Student: What surface does this nanobody cover on its target, a PqqD family protein from Cytophagales?
The target sequence: MFNIFKKKPKEVPPFHELEKSEQKDQFFKRLSQWDWLDSDTIHVIDRNAPRMITMDPWPQLVFLSAKGQITISEFVYEMVGKYGRSQTVPEELDVIVLDTIDRLINEGLIALLNEQEVLPYYIDLPTSMQEKEKAERLMIRDNFLKK
The starting nanobody: QVQLVESGGGPVEAGGSLRLSCAASGRTPRTSIMAWFRQAPGKEREFLSVLWWPLNKESIADSVKGRFTMSRDPAKITVYLQMNGLKPEDTAVYYCAAGPASIRSSFSRDPEYYDWGQGTQVTVSS

Co-folded model of the target and the binder:
């Protein structure tokens, strides 16, 4: 019988690059409509060109997490929480998150925010789960497609 | 920029096994993936396997599934390629690659996004 009170806390890297980042306390939100392509992969409408984008699993997770409700710092620590006590958290996790977010911003797929925002209905849900008339009405109200 | 050093190559008899390793060194890398490729003389560079660090998730190419396995050292940026049941057609230079995960991964990975190791020769004799 083991004594759970003797287990050490999970080792968390110092995350020096996150600590130095001027963006760490900014929220992030996705900017594009999306849907499931299959059980594991999404496709995203590239608003800058008439095409659909697929991503590797990691940037896809970052895109799907971009709901405007958590900061970059909060996201890094949420990722830490996904590691078990016997698993090593990558020392570079903060750098990897920051780099991925920067790349998604450069593609026009997400944006940074100074405050929390609720995603529009037509960005929040996968398009196949949306009511078509509701989504169209809200996109018109928000002038989404003309920009 | 990350620097990658492959090791573990060499001559091996058909049916034998080798374990390749690749260690990342240098400045703190912005690496979210590491991958193995190989290139036989006169052929295009062939994707073999990839590991996504933040997800602790791997994938292996169908052509070598069941014979090759990718793994990582949990403590550092080091990946391994275990190669079993080697055949003469596995003779190639094996490359380790590292870089950010692709934002535009429509159907292939762009070699221009990777930093490459120098490669390690695997020669399988019949």
């Amino acid at each position: 019988m083991f004594n759970i009170f003797k287990k050490k806390p999970k080792e968390v890297p110092p995350f020096h690059e996150l600590e130095k980042s001027e963006q760490k306390d900014q929220f992030f939100k996705r900017l594009s409509q999306w849907d499931w392509l299959d059980s594991d992969t999404i496709h995203v409408i590239d608003r800058n060109a008439p095409r659909m984008i697929t991503m590797d699993p990691w940037p896809q997770l970052v895109f799907l997490s971009a709901k405007g409700q958590i900061t970059i710092s909060e996201f890094v620590y949420e990722m830490v929480g996904k590691y078990g006590r016997s698993q090593t958290v990558p020392e570079e996790l903060d750098v990897i998150v920051l780099d991925t977010i920067d790349r998604l911003i450069n593609e026009g797929l997400i944006a940074l925010l100074n405050e929390q925002e609720v995603l529009p209905y037509y960005i929040d849900l996968p398009t196949s789960m949306q009511e078509k008339e509701k989504a169209e009405r809200l996109m018109i109200r928000d002038n989404f497609l003309k920009k | 920029q990350v620097q990658l050093v492959e090791s573990g190559g060499g001559p091996v008899e058909a049916g034998g096994s080798l374990r390749l390793s690749c260690a990342a060194s240098g400045r703190t890398p912005r690496t979210s993936i590491m991958a193995w490729f190989r290139q036989a003389p006169g052929k295009e560079r062939e994707f073999l396997s990839v590991l996504w660090w933040p997800l602790n998730k791997e994938s292996i190419a169908d052509s070598v599934k069941g014979r090759f396995t990718m793994s990582r050292d949990p403590a550092k940026i080091t990946v391994y390629l275990q190669m079993n049941g080697l055949k003469p057609e596995d003779t190639a230079v094996y490359y380790c690659a590292a870089g950010p995960a692709s934002i535009r991964s429509s159907f292939s990975r762009d070699p221009e996004y990777y930093d490459w190791g120098q490669g390690t020769q695997v020669t399988v004799s019949s």

Tutor: It covers a largely helical face, with the target's P57, W58, P59 and I96 in the middle, R103 and E107 to one side, and Y83 and E92 to the other. Numbering is sequential along each chain, with no antibody scheme. All structures and binding effects here are computed, not measured. Each step alters the baseline, the best design so far.

Student: The binder's P54, in CDR2, rests against the target's W58 and I96, and its backbone hydrogen-bonds to Y83. Is P54→R predicted to disrupt binding?

Tutor: Yes, severely, by prediction. No reliable pose emerges. A long, charged side chain probably suits this mostly nonpolar spot badly. The starting design remains the baseline.

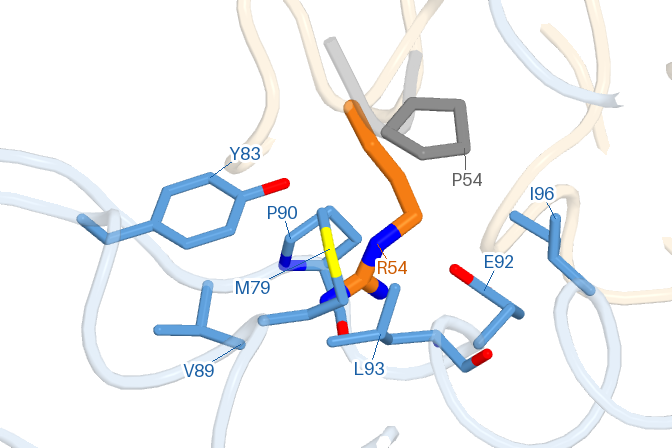
P54→R overlaid on the baseline pose near the target's Y83, P90, L93 and I96, with the old side chain gray, the new one orange and target residues blue. The close-ups each come from a single predicted structure, whose polar contacts are dashed; some don't hold up in repeat predictions, and the text doesn't count them.

Student: In CDR1, the binder's P29 grazes the target's E92 and V95, while R30 leans on V95. Is P29→G with R30→M a downgrade?

Tutor: Yes, a predicted downgrade, so neither stays. M30 touches the target's V95 and D99, and G29 makes only glancing contact. Glycine may loosen the loop, and methionine gives up a positive charge near acidic residues, but the effects can't be separated.

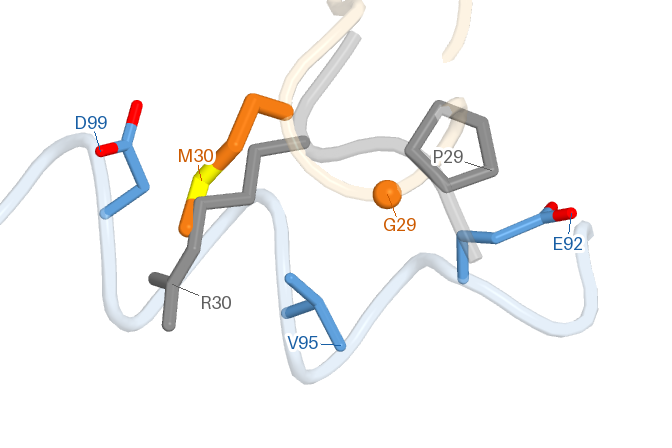
R30→M and P29→G beside the target's E92, V95 and D99.

Student: The binder's R109, in CDR3, forms a salt bridge with the target's D56. What is the effect of R109→W?

Tutor: Negative, as modeled, and it is dropped. Tryptophan finds no lasting contact, and the backbone hydrogen bond from the binder's S105 to the target's T54 also goes. The charge pair probably helps hold CDR3 in place.

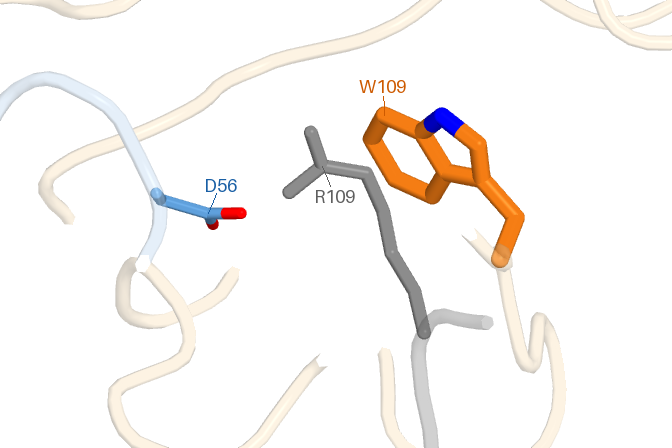
R109→W beside the target's D56.

Student: The binder's K57, in CDR2, brushes the target's P57, and S105 has that backbone bond to T54. Would K57→V with S105→M be expected to raise or lower binding?

Tutor: It is predicted to lower it, and sharply. The pair yields no dependable pose, so contacts can't show which change is responsible. Both are discarded.

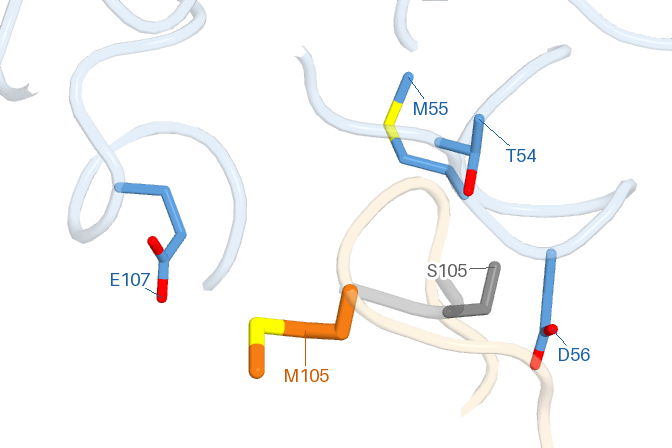
S105→M overlaid on the baseline pose near the target's T54, M55 and D56.

Student: The binder's S32, in CDR1, lies at the fringe of the target's W58 and I96, and S106, in CDR3, skims T54. Would S32→D with S106→N be expected to disrupt binding?

Tutor: Yes, binding is predicted to weaken, so the baseline stands. D32 gains a salt bridge to the target's R103 but sits near the like-charged D99, while N106 makes a backbone hydrogen bond with T54. Repulsion and the cost of shielding a charge from water may outweigh those gains.

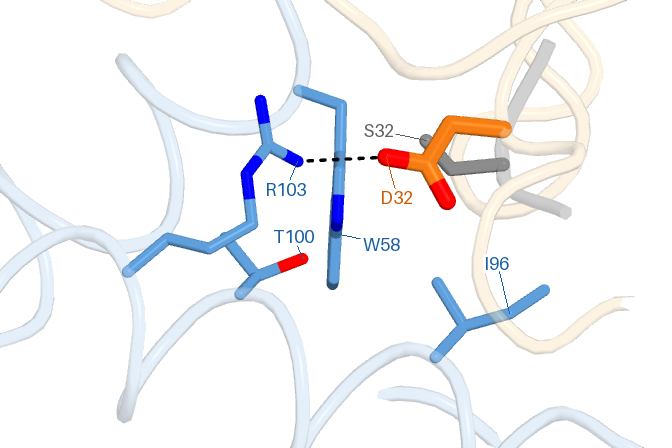
S32→D among the target's W58, I96, T100 and R103.

Student: The binder's I103, in CDR3, nestles among the target's M55, P59, R103, L104 and E107. Is I103→Y a downgrade when paired with P54→M, at the position touching W58, I96 and Y83?

Tutor: Yes, a large predicted downgrade, and neither is kept. Tyrosine may be too bulky for that pocket, but with two contact sites changed and the pose uncertain, this is only a guess.

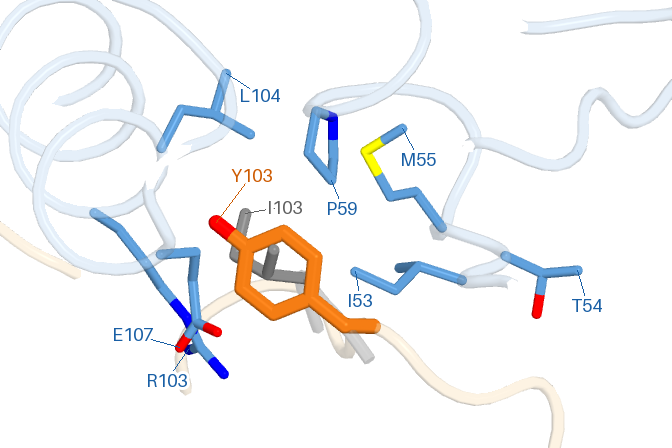
I103→Y near the target's M55, P59, R103, L104 and E107.

Student: What is the effect of S106→M alone, given that this binder serine hardly meets the target's T54?

Tutor: Strongly negative in the prediction, with no convincing pose, so serine stays. Its sparse contacts don't explain this. Perhaps a small polar residue here supports the shape of CDR3.

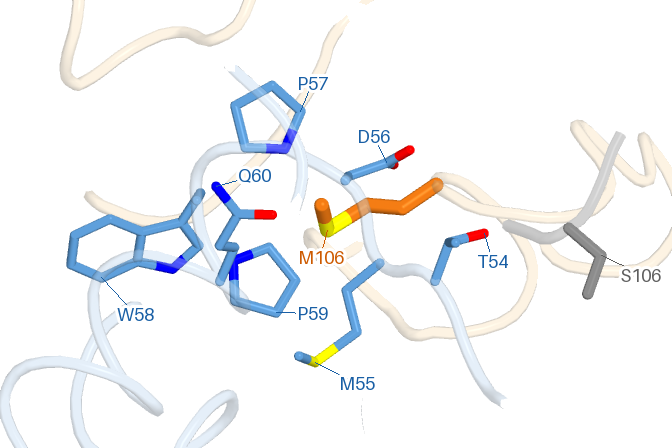
S106→M overlaid on the baseline pose near the target's T54, M55, D56 and P57.

Student: Back at the binder's S32, which just reaches the target's W58 and I96, is S32→T predicted to raise or lower binding?

Tutor: Lower it, the prediction says, so it is set aside. Threonine settles against the target's I96, but contacts shift elsewhere. Some appear, while the binder's W52, I77 and P100 lose their packing on the target's D56, E92 and R103, respectively. As with aspartate, a side chain larger than serine may disturb the fit.

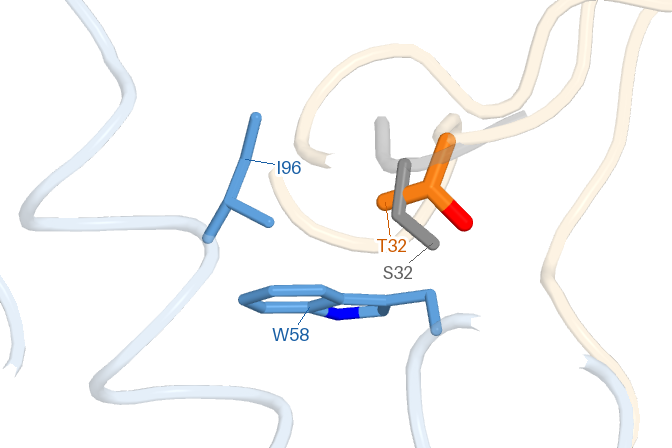
S32→T beside the target's W58 and I96.

Student: The binder's L55, in CDR2, lies against the target's P57 and W58, and P29 lightly touches E92 and V95. Is P29→R with L55→R predicted to disrupt binding?

Tutor: Yes, the modeled disruption is severe, with no trustworthy pose, and both are dropped. Placing a charge against proline and tryptophan rings where leucine fitted could be costly, though the CDR1 change may matter too.

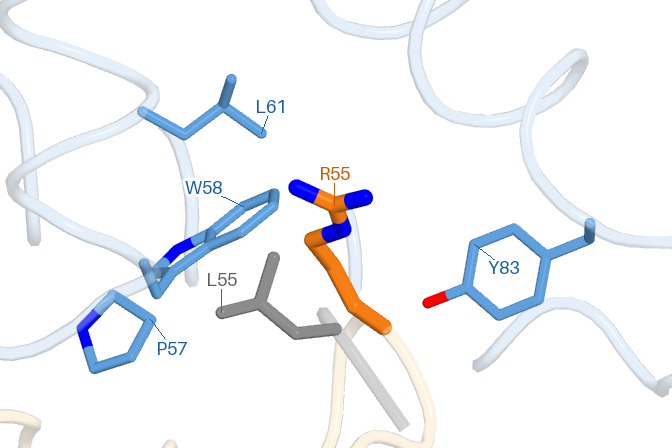
L55→R near the target's P57, W58, L61 and Y83.

Student: The binder's R104 forms salt bridges with the target's D46 and E107, although the positive R51 is close. Is R104→Y a downgrade together with S105→N, where the backbone bonds to the target's T54?

Tutor: Yes, it is computed to be a downgrade, and the baseline holds. N105 keeps the backbone bond. Y104 contacts the target's R51 and E107 and hydrogen-bonds to E107, but the salt bridges are gone. That loss is a plausible cause, though the pair doesn't isolate it.

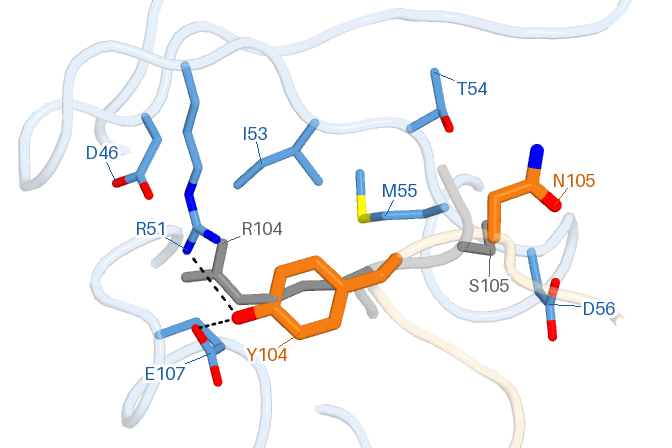
R104→Y and S105→N near the target's D46, R51, T54 and E107.

Student: The binder's T31, in CDR1, scarcely touches the target's I96, and N56, in CDR2, scarcely touches Q87. What is the effect of T31→I with N56→H?

Tutor: Negative, by prediction, so the pair isn't carried forward. H56 lies against the target's Y83 and Q87, I31 still only grazes I96, and the binder's framework residue I77 leaves the target's E92. These shifts give no clear explanation.

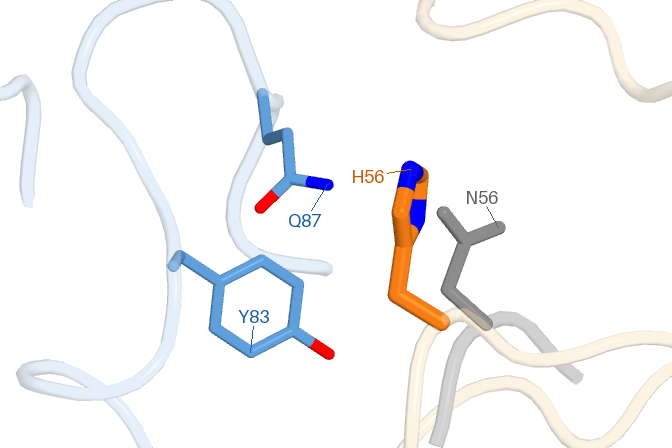
N56→H beside the target's Y83 and Q87.

Student: With the binder's R30 on the target's V95, and L55 on P57 and W58, would R30→G plus L55→F be expected to raise or lower binding?

Tutor: It is expected to lower it greatly, and no credible pose results. Phenylalanine is nonpolar but may have the wrong shape here, and glycine removes a side chain that made contact. Either could be responsible, and neither stays.

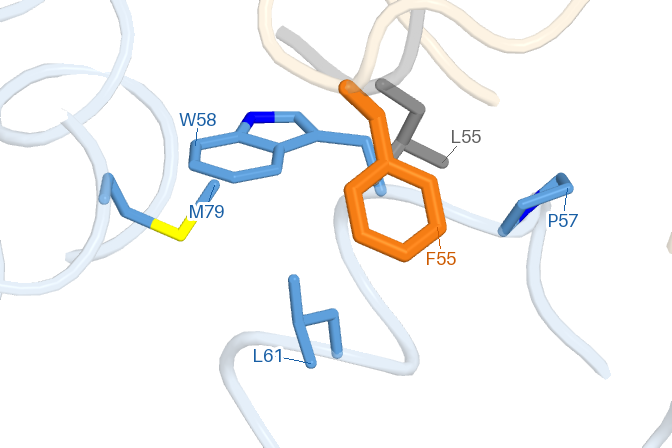
L55→F near the target's P57, W58, L61 and M79.

Student: The binder's A101, in CDR3, is tucked against the target's D56, W58 and P59. Would A101→I be expected to disrupt binding?

Tutor: Yes, the predicted loss is large, so alanine stays. Isoleucine still meets the target's W58 and P59 but no longer packs on D56. Farther off, the binder's P74 loses its backbone hydrogen bond to the target's T88, and I77 leaves E92. A branched side chain in a tight space probably nudges the whole nanobody.

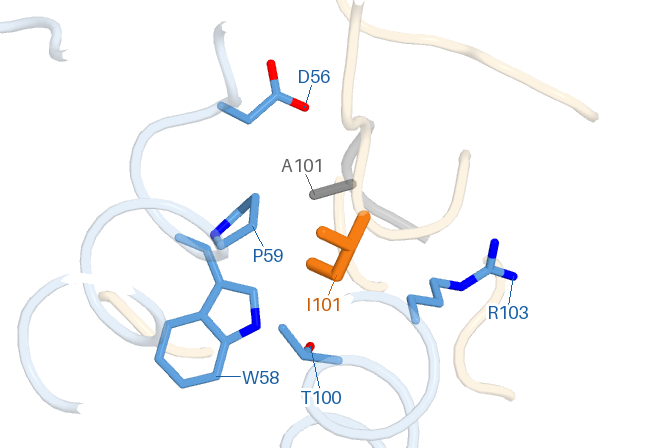
A101→I among the target's D56, W58, P59, T100 and R103.

Student: Consider the binder's P54 again, with its packing on the target's W58 and I96 and its backbone bond to Y83. Is P54→L a downgrade?

Tutor: No, a predicted upgrade, and it becomes the baseline. Leucine keeps those contacts and also reaches the target's P90 and L93. It seems to fill a nonpolar hollow that proline only partly occupies and that arginine suits poorly. Methionine came paired with another change, so its own fit is unknown. Elsewhere, the binder's P74 trades its hydrogen bond to the target's T88 for packing, and A101 stops packing on D56.

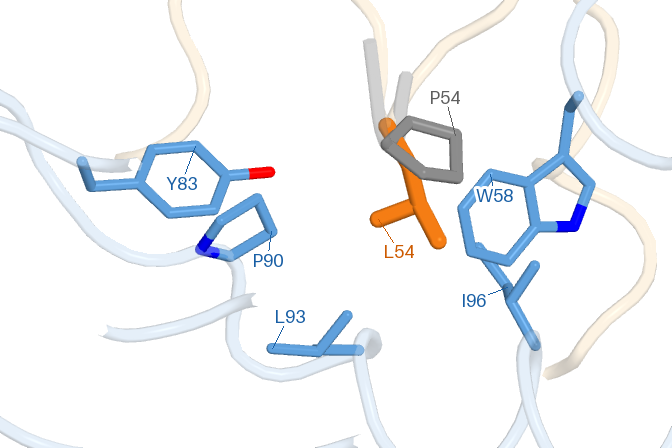
P54→L among the target's W58, Y83, P90, L93 and I96.

Student: In this baseline, the binder's T31 brushes the target's E92 and I96, and S105 only skims D56. What is the effect of T31→I with S105→P?

Tutor: Positive, as modeled, and both join L54 in the baseline. I31 rests on the target's E92, while P105 just reaches T54. The binder's R27 gains packing on the target's E91, and P74 on P90. Proline may stiffen CDR3, and isoleucine may seat CDR1 better. Neither can take sole credit, especially as T31→I also appears in the unfavorable pair with N56→H.

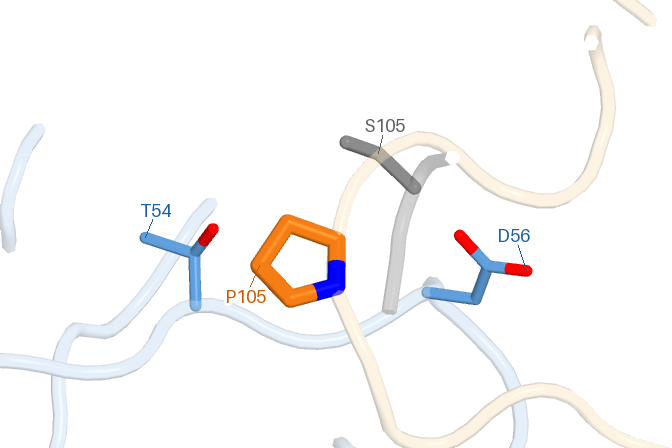
S105→P near the target's T54 and D56.

Student: The binder's R104 now has a salt bridge to the target's E107. Is R104→Y alone predicted to raise or lower binding?

Tutor: Lower it substantially, by prediction, so arginine stays. Tyrosine lies against the target's I53 and E107 and hydrogen-bonds to E107, yet the binder's distant CDR1 loses contacts with the target's E92, V95 and D99. As in the earlier tyrosine variant, a neutral hydrogen bond appears to be a poor substitute for a charge pair.

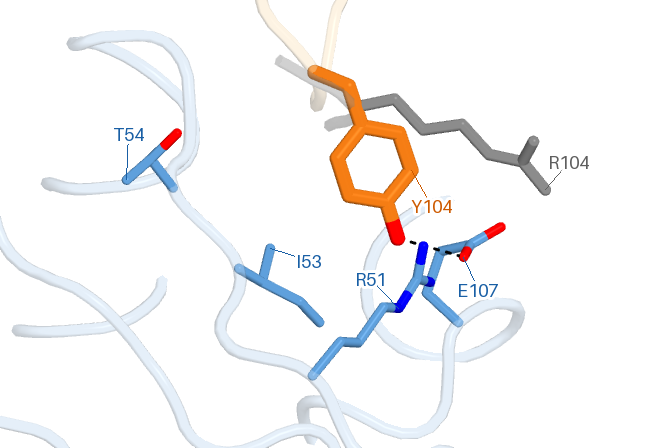
R104→Y near the target's R51, I53, T54 and E107.

Student: The binder's P29 now sits on the target's V95, I96 and D99, and I103 still touches M55, P59, R103, L104 and E107. Would P29→R with I103→V be expected to disrupt binding?

Tutor: Yes, heavily, according to the prediction, and both are rejected. R29 retains only the target's V95, and the shorter V103 loses M55 and R103. The binder's R27 and I31 also come away from the target's E92. Poorer packing in both loops probably outweighs a new salt bridge from the binder's R30 to the target's D99.

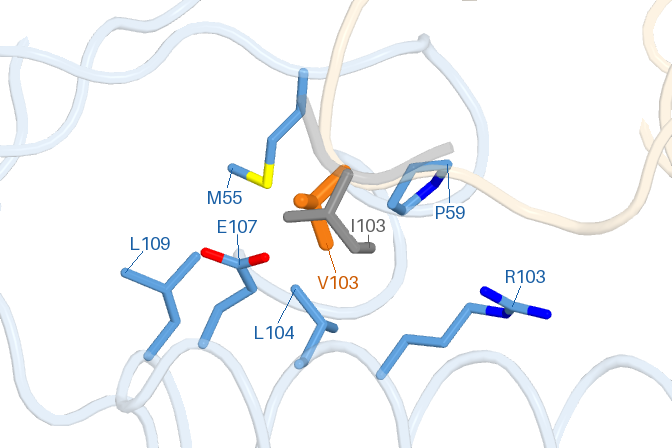
I103→V among the target's M55, P59, R103, L104 and E107.

Student: Which design comes out best overall?

Tutor: The one carrying T31→I, P54→L and S105→P. Its modeled interface is confident, and it is predicted to bind far better than the start.
Its sequence: QVQLVESGGGPVEAGGSLRLSCAASGRTPRISIMAWFRQAPGKEREFLSVLWWLLNKESIADSVKGRFTMSRDPAKITVYLQMNGLKPEDTAVYYCAAGPASIRPSFSRDPEYYDWGQGTQVTVSS

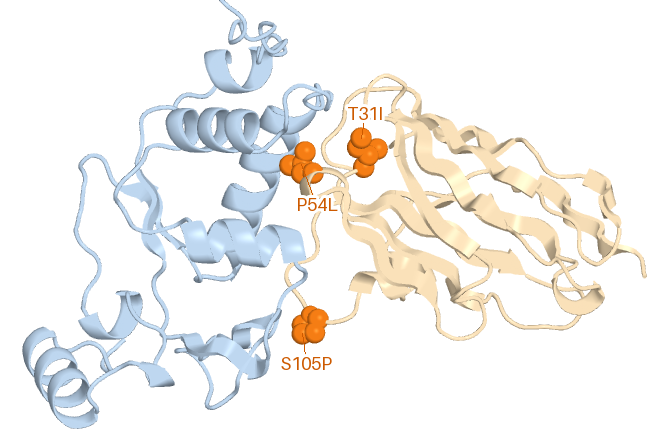
The whole final complex, with the target pale blue, the binder pale orange and the side chains that differ from the start as orange spheres.

Student: So what does this target want from a binder?

Tutor: The predictions favor well-fitted nonpolar side chains in the middle and charge pairs at the edges. Leucine at binder position 54 fills the hollow formed by the target's W58, P90, L93 and I96, with L55 alongside on P57 and W58. The binder's I103 occupies the pocket by the target's M55, P59 and L104, and P29 covers V95 and I96, though changes at 29, 55 and 103 come only in pairs. The binder's I31 and P105 are favored together.

At the edges, the best model pairs the binder's R104 with the target's E107, and R27 with E91. Arginine is also preferred to tryptophan at 109, at least in the starting design. The predictions argue against charge at binder position 54, extra bulk at 32, 101 or 106, and trading the arginines at 104 or 109 for aromatic rings. A new contact is not enough if the rest of the interface shifts to make room for it.